Nanobody mutations against a bacterial carboxypeptidase regulatory-like domain

The target is a bacterial carboxypeptidase regulatory-like domain-containing protein, possibly just one domain of it: MLVMLVAVPVLSRAESPERAPPGVFIGTVIGVKSGEPVPDVAVIATSPSFSGERGAVTDEQGRYRLPMLPAGTYTLRFEHPDFNTYSRSDILLRANRTVRVKVELLELPPPPPPPDPAIVKQTRK

The starting nanobody (VHH) is: QLQLVESGGGLVQAGGSMRLSCAASGSIEIFVVGWHRQAPGKQRELVAAISDESTDYDDSVKGRFTISRDNTKNTVYLQMNSLKVEDTAVYYCARGLIGNRGISYWGQGTQVTVSS

Folding the sequences together gives this model.
């Protein structure tokens, strides 16, 4: 699994440690209202079968891939500041299998514009 | 939605030290988290950033500031030593991923004032 400052993920590689983790999630993310792909969505995988988190980011076509995952039961969380956060739990991933999870995210209303700096004392009261 | 809350700011004499905290309501482990600052009349600038693999600092703070994190508390810290009047600014915490083209979650900021 490769992890660098600019990298994405993680690390490992190899053979194994022992349990070469061959499971994969793939999928796409679209906006519910627009029907368009959503790039730059963080896709975060957690499972009782390991500690920590694994992550991927959707590309310009809204596609993501989370490879090299151990078998187990997963929660996938989808985060983007312009959309409601969504989680899907209880996804079983078996060894050597690829599971496709397609997600639709609901658009948030546009955020209010940032305050004028002359008005902003938002961090100090 | 992810919330980032900065704390620890205030008034300090030049030469002093201060520690800022950024508490996240969600995960920070797989993300890049940075401290930025904005002095009056200036553009916001990156001060320090931390990821799983490395830290990075603006040249003006190298050797004086240290960024660190605690993934179990979803918190990032900025230890600021040998503070100078020029360090006076509002300090903001931000979370982003590599490849998230400027998309970041931002905190509300905390004021740091260094008096001479």
């Amino acid at each position: 699994m490769l992890v660098m400052l600019v990298a994405v993920p993680v690390l490992s590689r190899a053979e194994s440690p022992e349990r070469a983790p061959p499971g994969v999630f793939i999928g796409t993310v679209i906006g519910v209202k627009s029907g368009e792909p959503v790039p730059d969505v963080a896709v975060i995988a957690t499972s009782p079968s390991f500690s920590g988190e694994r992550g991927a980011v959707t590309d310009e076509q809204g596609r993501y891939r989370l490879p090299m995952l151990p078998a187990g039961t997963y929660t996938l969380r989808f985060e983007h500041p312009d959309f409601n956060t969504y989680s899907r739990s209880d996804i079983l991933l078996r060894a050597n299998r690829t599971v496709r999870v397609k997600v639709e995210l609901l658009e948030l209303p546009p955020p209010p514009p940032p305050p004028d700096p002359a008005i902003v004392k938002q961090t100090r009261k | 939605q992810l919330q980032l809350v900065e704390s620890g700011g205030g008034l300090v004499q030049a030469g002093g030290s201060m520690r800022l905290s950024c508490a996240a309501s969600g995960s920070i482990e797989i993300f890049v988290v940075g401290w930025h600052r904005q002095a009056p009349g200036k553009q916001r600038e990156l001060v320090a950033a931390i990821s799983d693999e490395s830290t990075d600092y603006d040249d003006s703070v190298k050797g004086r500031f240290t960024i660190s994190r605690d993934n179990t508390k979803n918190t990032v810290y900025l230890q600021m030593n040998s503070l100078k009047v020029e360090d006076t600014a509002v300090y903001y915490c931000a979370r982003g991923l590599i490849g998230n083209r400027g998309i970041s979650y931002w905190g509300q900021g905390t004021q740091v004032t260094v008096s001479s």

The site combines target strand residues, including Asp40, Ala42, Ile44, Val57 and Glu79, with loops carrying Glu53, His80 and Pro81, so it offers hydrophobic patches among acidic side chains. Residues belong to the binder unless marked as the target's, and numbering is sequential along each chain, with no antibody scheme. All structures and outcomes here are computed predictions, unverified by experiment. Each design is made from the running best, initially the starting nanobody, and its mutations carry forward only if it is superior.

Tyr105Ser, in CDR3, is predicted to impair binding. The tyrosine rests against target Pro81, a common pairing of an aromatic ring with proline. Serine cannot supply that surface, which may be why the model finds no reliable placement for this design.

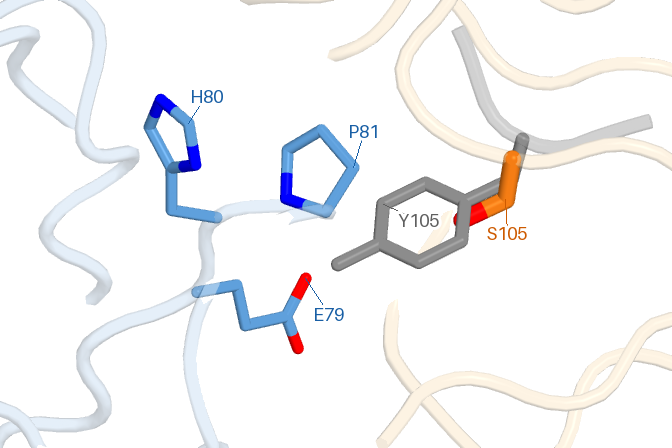
Tyr105Ser near target Glu79, His80 and Pro81, with the old side chain gray, the new one orange and target residues blue. These views use one predicted model apiece and draw its polar contacts as dashes; only those that persist from model to model count as bonds in the text.

Ile98Ser, also in CDR3, is inferior by the score. The isoleucine only grazes target Val57, yet with serine the binding arrangement becomes uncertain. So slight a contact does not explain the loss.

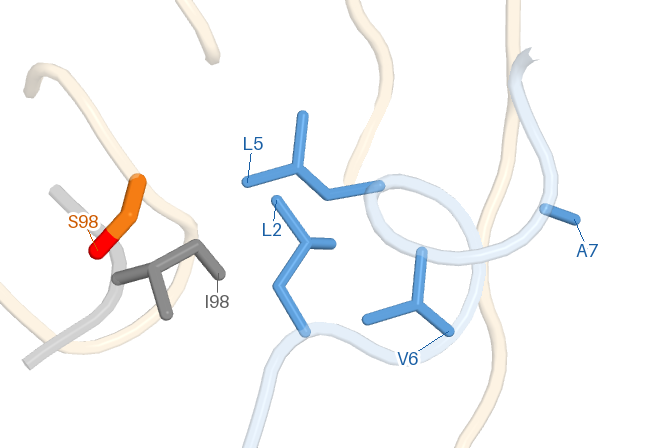
Ile98Ser with target Leu2, Leu5, Val6 and Ala7.

With Ile30Arg + Arg101His, predicted affinity falls. Ile30 in CDR1 lies against target Ile44 and Glu53, while Arg101 in CDR3 forms a salt bridge with target Asp40. The design has no dependable pose. Either putting charge on a hydrophobic patch or giving the acid a mostly neutral partner could be responsible.

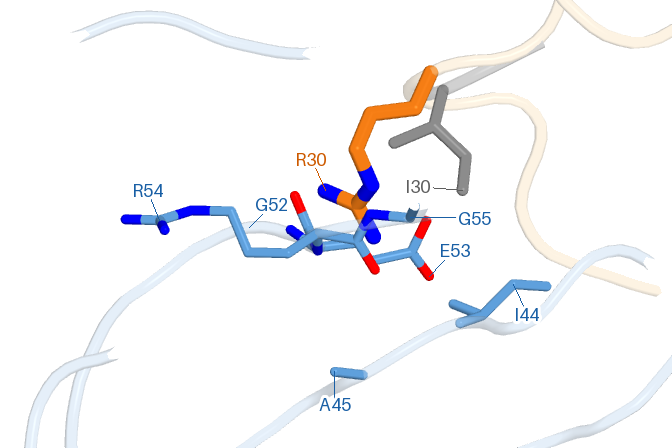
Ile30Arg laid onto the earlier pose, near target Ile44 and Glu53.

Glu29Ser, in CDR1, is predicted to improve binding and becomes the running best. The glutamate sits close to target Glu53, pairing two negative charges. Serine instead hydrogen bonds to that residue as the binder repositions, so the gain probably comes from trading repulsion for a compatible polar contact.

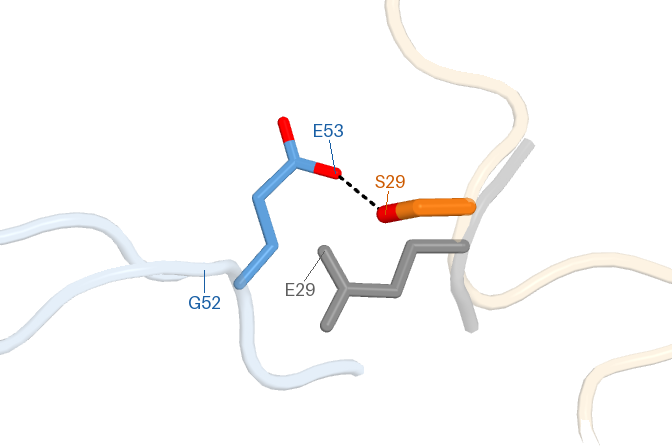
Glu29Ser beside target Gly52 and Glu53.

Ile103Gly, in CDR3, is superior by the score and is kept. The isoleucine has no consistent partner, and glycine just brushes target Asp40, while framework Gln38 loses contact with target Pro117. Removing the side chain may give the loop room or flexibility to approach the strand.

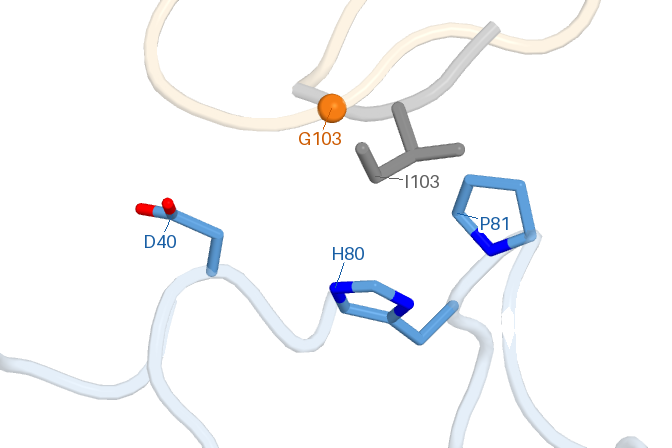
Ile103Gly with target Asp40, His80 and Pro81.

With Ser27Pro, in CDR1, predicted affinity falls sharply. Serine hydrogen bonds to target Glu53, whereas proline has no donor and can only lean against it. The pose changes, and a new hydrogen bond from framework Gln1 to target Thr85 apparently fails to compensate in this background.

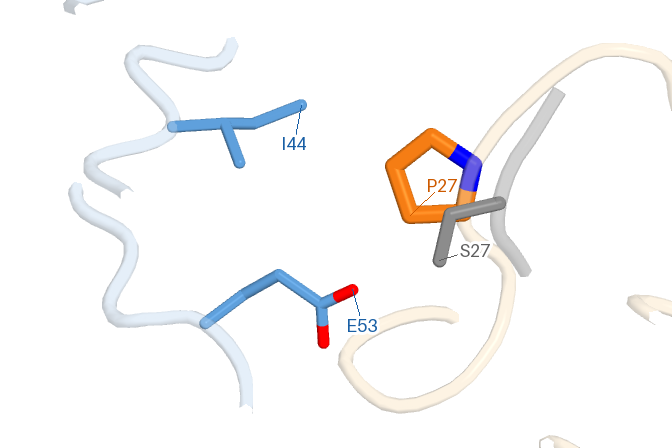
Ser27Pro near target Ile44 and Glu53.

Gly103Leu + Ser104Ala, both in CDR3, is inferior by the score. Leucine reaches target His80, but the binder moves and Tyr105 loses its packing on that same histidine. Position 104 skims target Pro81 either way. The leucine may be displacing a more useful contact, though the pair does not isolate it.

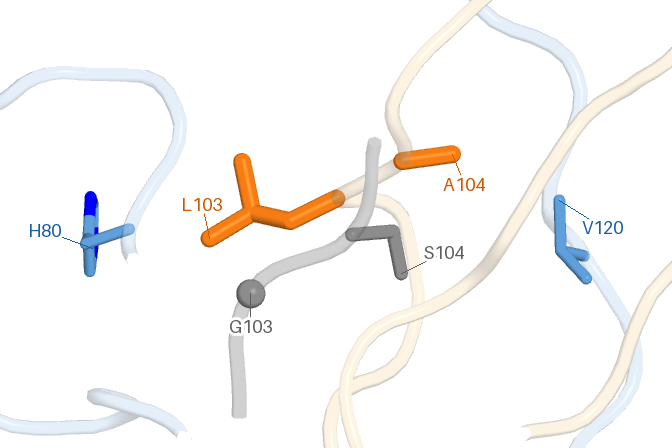
Gly103Leu + Ser104Ala with target His80 and Val120.

Ser29His + Arg95Ala + Tyr105Ile is predicted to impair binding severely. Ser29 by now makes only light contact with target Glu53. In CDR3, however, Arg95 forms a salt bridge with target Glu79, and Tyr105 covers target His80 and Pro81 while hydrogen bonding to the histidine's backbone. The charge and the phenol ring disappear together, leaving no trustworthy pose and no way to divide the blame.

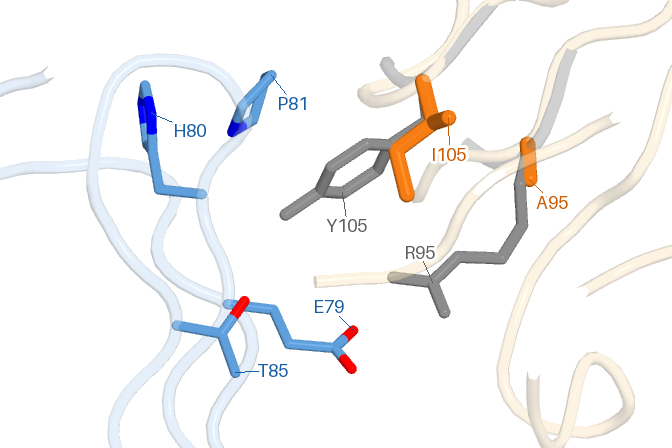
Arg95Ala + Tyr105Ile laid onto the earlier pose, with target Glu79, His80, Pro81 and Thr85.

Phe31Ala + Gly103Asp is far inferior by the score. Alanine removes the CDR1 ring that sits on target Ile44, and aspartate introduces a negative charge near target Asp40. Both are plausible reasons why the model cannot settle on a complex.

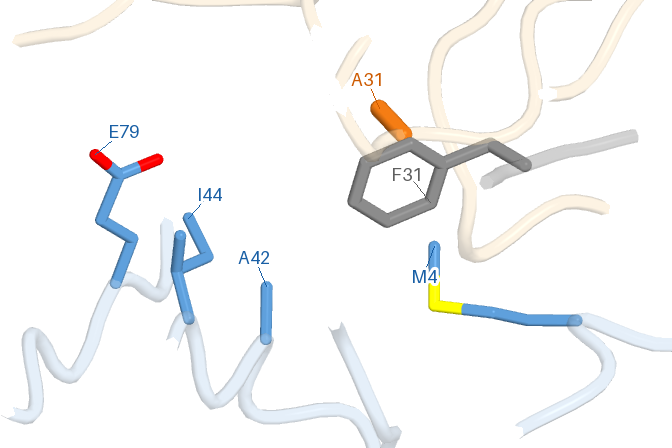
Phe31Ala with target Met4, Ala42, Ile44 and Glu79.

With Glu53Gly + Ser104Ala, predicted affinity rises, and both mutations carry forward. The binder's own position 53, in CDR2, has no stable contact before or after, and position 104 still only skims target Pro81. Elsewhere, Leu97 in CDR3 gains packing on target Gly55 and Ala56. The benefit looks indirect and cannot be assigned to either mutation.

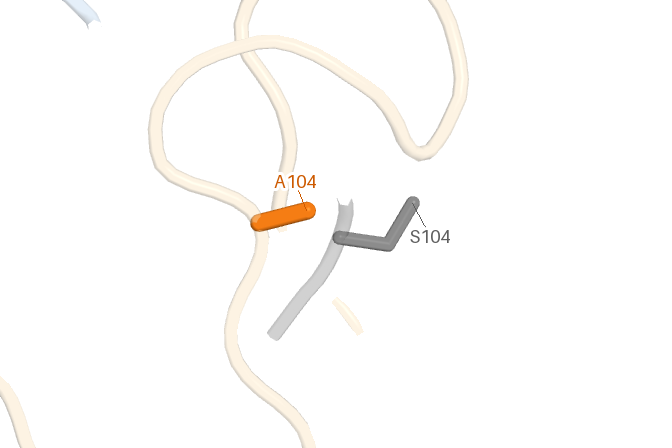
Ser104Ala, with no target residue close enough to draw.

Val33Leu + Ser54Gly + Gly102Lys, one mutation in each CDR, is predicted to impair binding greatly. Positions 33 and 54 make no lasting contact in either form. Gly102 lightly touches target Asp40, Ala42 and Val57, which lysine does not. In the altered pose, Leu97 leaves target Gly55 and Ala56, and Arg101 loses its salt bridge, suggesting a disturbed CDR3.

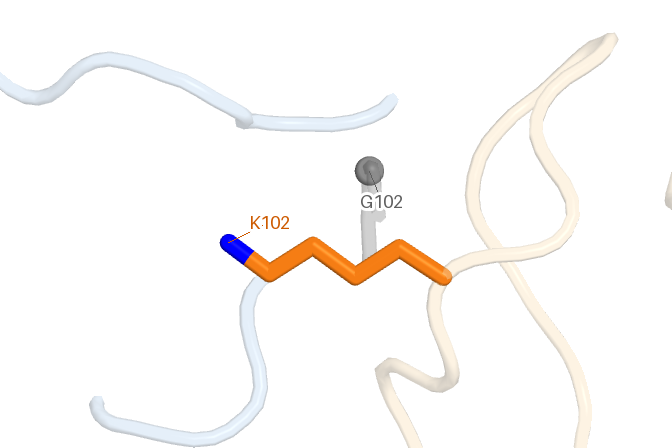
Gly102Lys, with the old binder laid onto the new pose and no target residue near enough to draw.

For Ser27Pro + Gly103Ile, predicted affinity falls steeply. In the running best, Gly103 now makes a backbone-to-backbone hydrogen bond with target Asp40. This design loses both that bond and the one from Ser27 to target Glu53. As the binder shifts, Ile98 replaces Leu97 on target Gly55 and Ala56, and Phe31 reaches target Ala42, but the new packing seems a poor exchange.

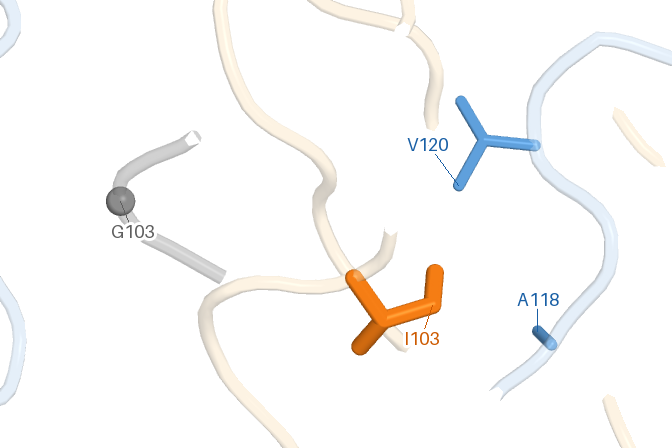
Gly103Ile with target Ala118 and Val120, the old binder laid onto the new pose.

Ser27Pro + Arg101Leu is far inferior by the score. Proline trades the serine's hydrogen bond for packing on target Ile44 and Glu53, and leucine gives up the salt bridge without finding a partner. The pose moves, Leu97 slides from target Gly55 and Ala56 to target Asp40, and the Gly103 backbone bond breaks. Target Asp40 thus loses its polar links to CDR3, a likely cost.

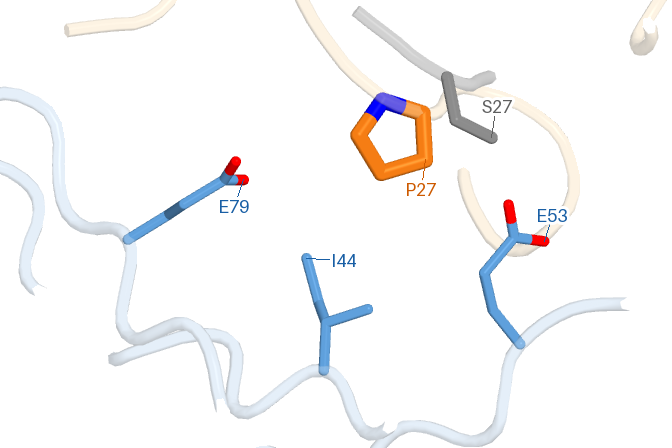
Ser27Pro with target Ile44, Glu53 and Glu79.

Gly102Tyr + Gly103Lys + Tyr105Phe is predicted to impair binding. Tyr102 finds no steady partner, but Lys103 forms a salt bridge with target Asp82, and Phe105 lies across target Glu79, His80 and Pro81. Those contacts appear to be outweighed by losing the hydrogen bonds at 103 and 105, the Arg101 salt bridge and some Leu97 packing.

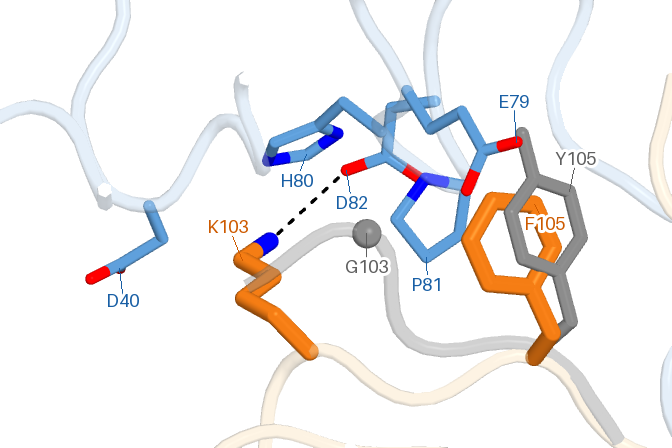
Gly103Lys + Tyr105Phe with target Asp40 and Glu79 through Asp82, the old binder laid onto the new pose.

With Ser27Pro alone on the current running best, predicted affinity again falls sharply. Proline meets target Ile44 and Glu53 without the serine's hydrogen bond. The resulting shift also costs the Gly103 backbone bond and Leu97's packing on target Gly55 and Ala56, showing how a CDR1 mutation can unsettle CDR3 in the model.

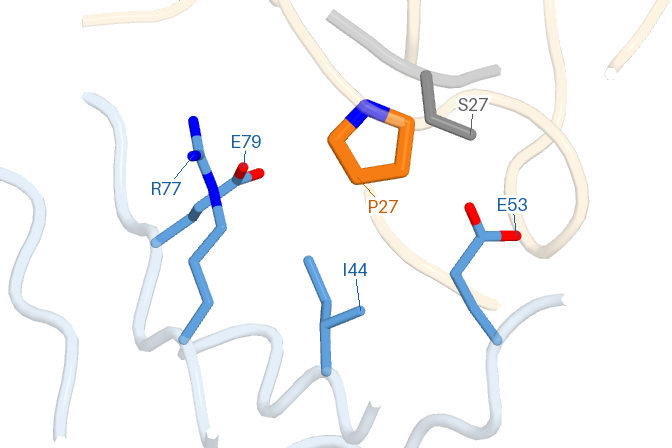
Ser27Pro with target Ile44, Glu53, Arg77 and Glu79.

Ser27Pro + Gly96Ser + Arg101Leu is superior by the score and becomes the running best. Pro27 rests on target Glu53, while Ser96 and Leu101 in CDR3 have no consistent target contact. The Arg101 salt bridge, the Gly103 backbone bond and some packing by Leu97 and Ile98 are lost. In the new pose, however, Asn100 hydrogen bonds to the backbone of target Asp40 and packs against target Asp40 and Val57.

Only Gly96Ser separates this design from the far inferior Ser27Pro + Arg101Leu, so it makes the difference in this combination. Neither glycine nor serine engages the target there, but the less flexible serine may favor a loop shape that brings Asn100 into place.

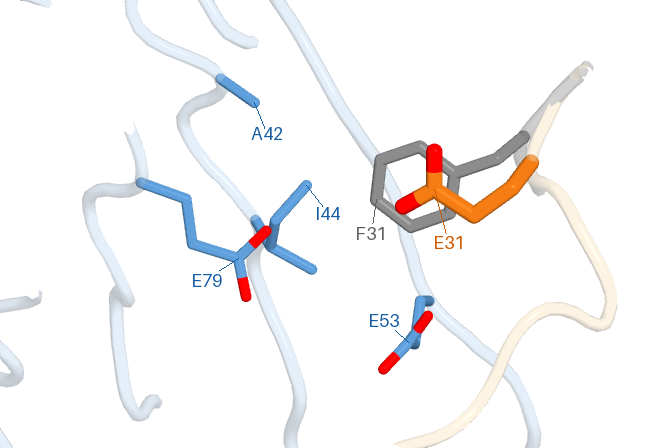
Phe31Glu laid onto the earlier pose, with target Ala42, Ile44, Glu53 and Glu79.

Phe31Glu + Ile98Phe + Gly103Arg, which comes just before that design in the series and is made from the same parent, is far inferior to that parent by the score. It replaces the ring on target Ile44 with an acid, enlarges the side chain on target Val57 and adds bulk where the backbone meets target Asp40. No reliable complex emerges, and any of these mutations could contribute.

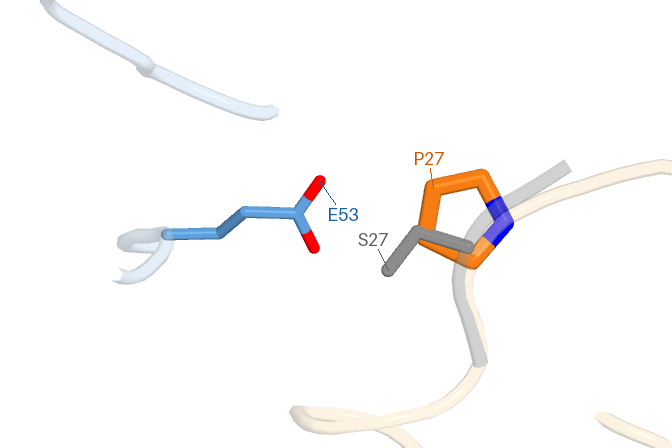
Ser27Pro, from Ser27Pro + Gly96Ser + Arg101Leu, beside target Glu53.

The overall best carries Ser27Pro + Glu29Ser + Glu53Gly + Gly96Ser + Arg101Leu + Ile103Gly + Ser104Ala. It is far superior to the start by the score, and its interface is modelled with confidence. Its sequence is: QLQLVESGGGLVQAGGSMRLSCAASGPISIFVVGWHRQAPGKQRELVAAISDGSTDYDDSVKGRFTISRDNTKNTVYLQMNSLKVEDTAVYYCARSLIGNLGGAYWGQGTQVTVSS

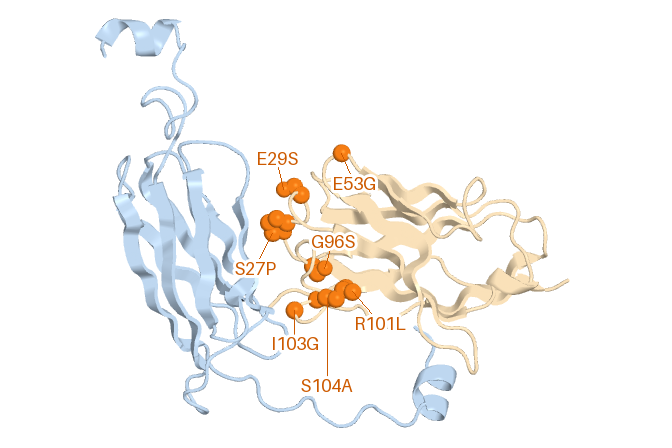
The final complex, with the target pale blue, the binder pale orange and side chains that differ from the start as orange spheres.

For this target, the predictions favor hydrophobic side chains over the strands: Ile30 and Phe31 on target Ile44, and Leu97 on target Ala42, Gly55 and Val57. They favor tyrosine at 105, with its ring on target His80 and Pro81 and a hydrogen bond to the backbone there, and isoleucine over serine at 98. The best design also keeps a positive Arg95 opposite target Glu79, while Gln1 bonds to the backbone of target Phe83 and Thr85. Position 29 does better with neutral serine than with an acid, and position 103 with glycine.

Target Asp40 seems to want a polar partner from CDR3, whether Arg101 with the Gly103 backbone or Asn100. The predictions argue against acids beside the target's acids, charges at 30 or 31 and bulk at 102 or 103, though much of that evidence comes from combined mutations. Proline at 27 and leucine at 101 are favored only in the company of Ser96.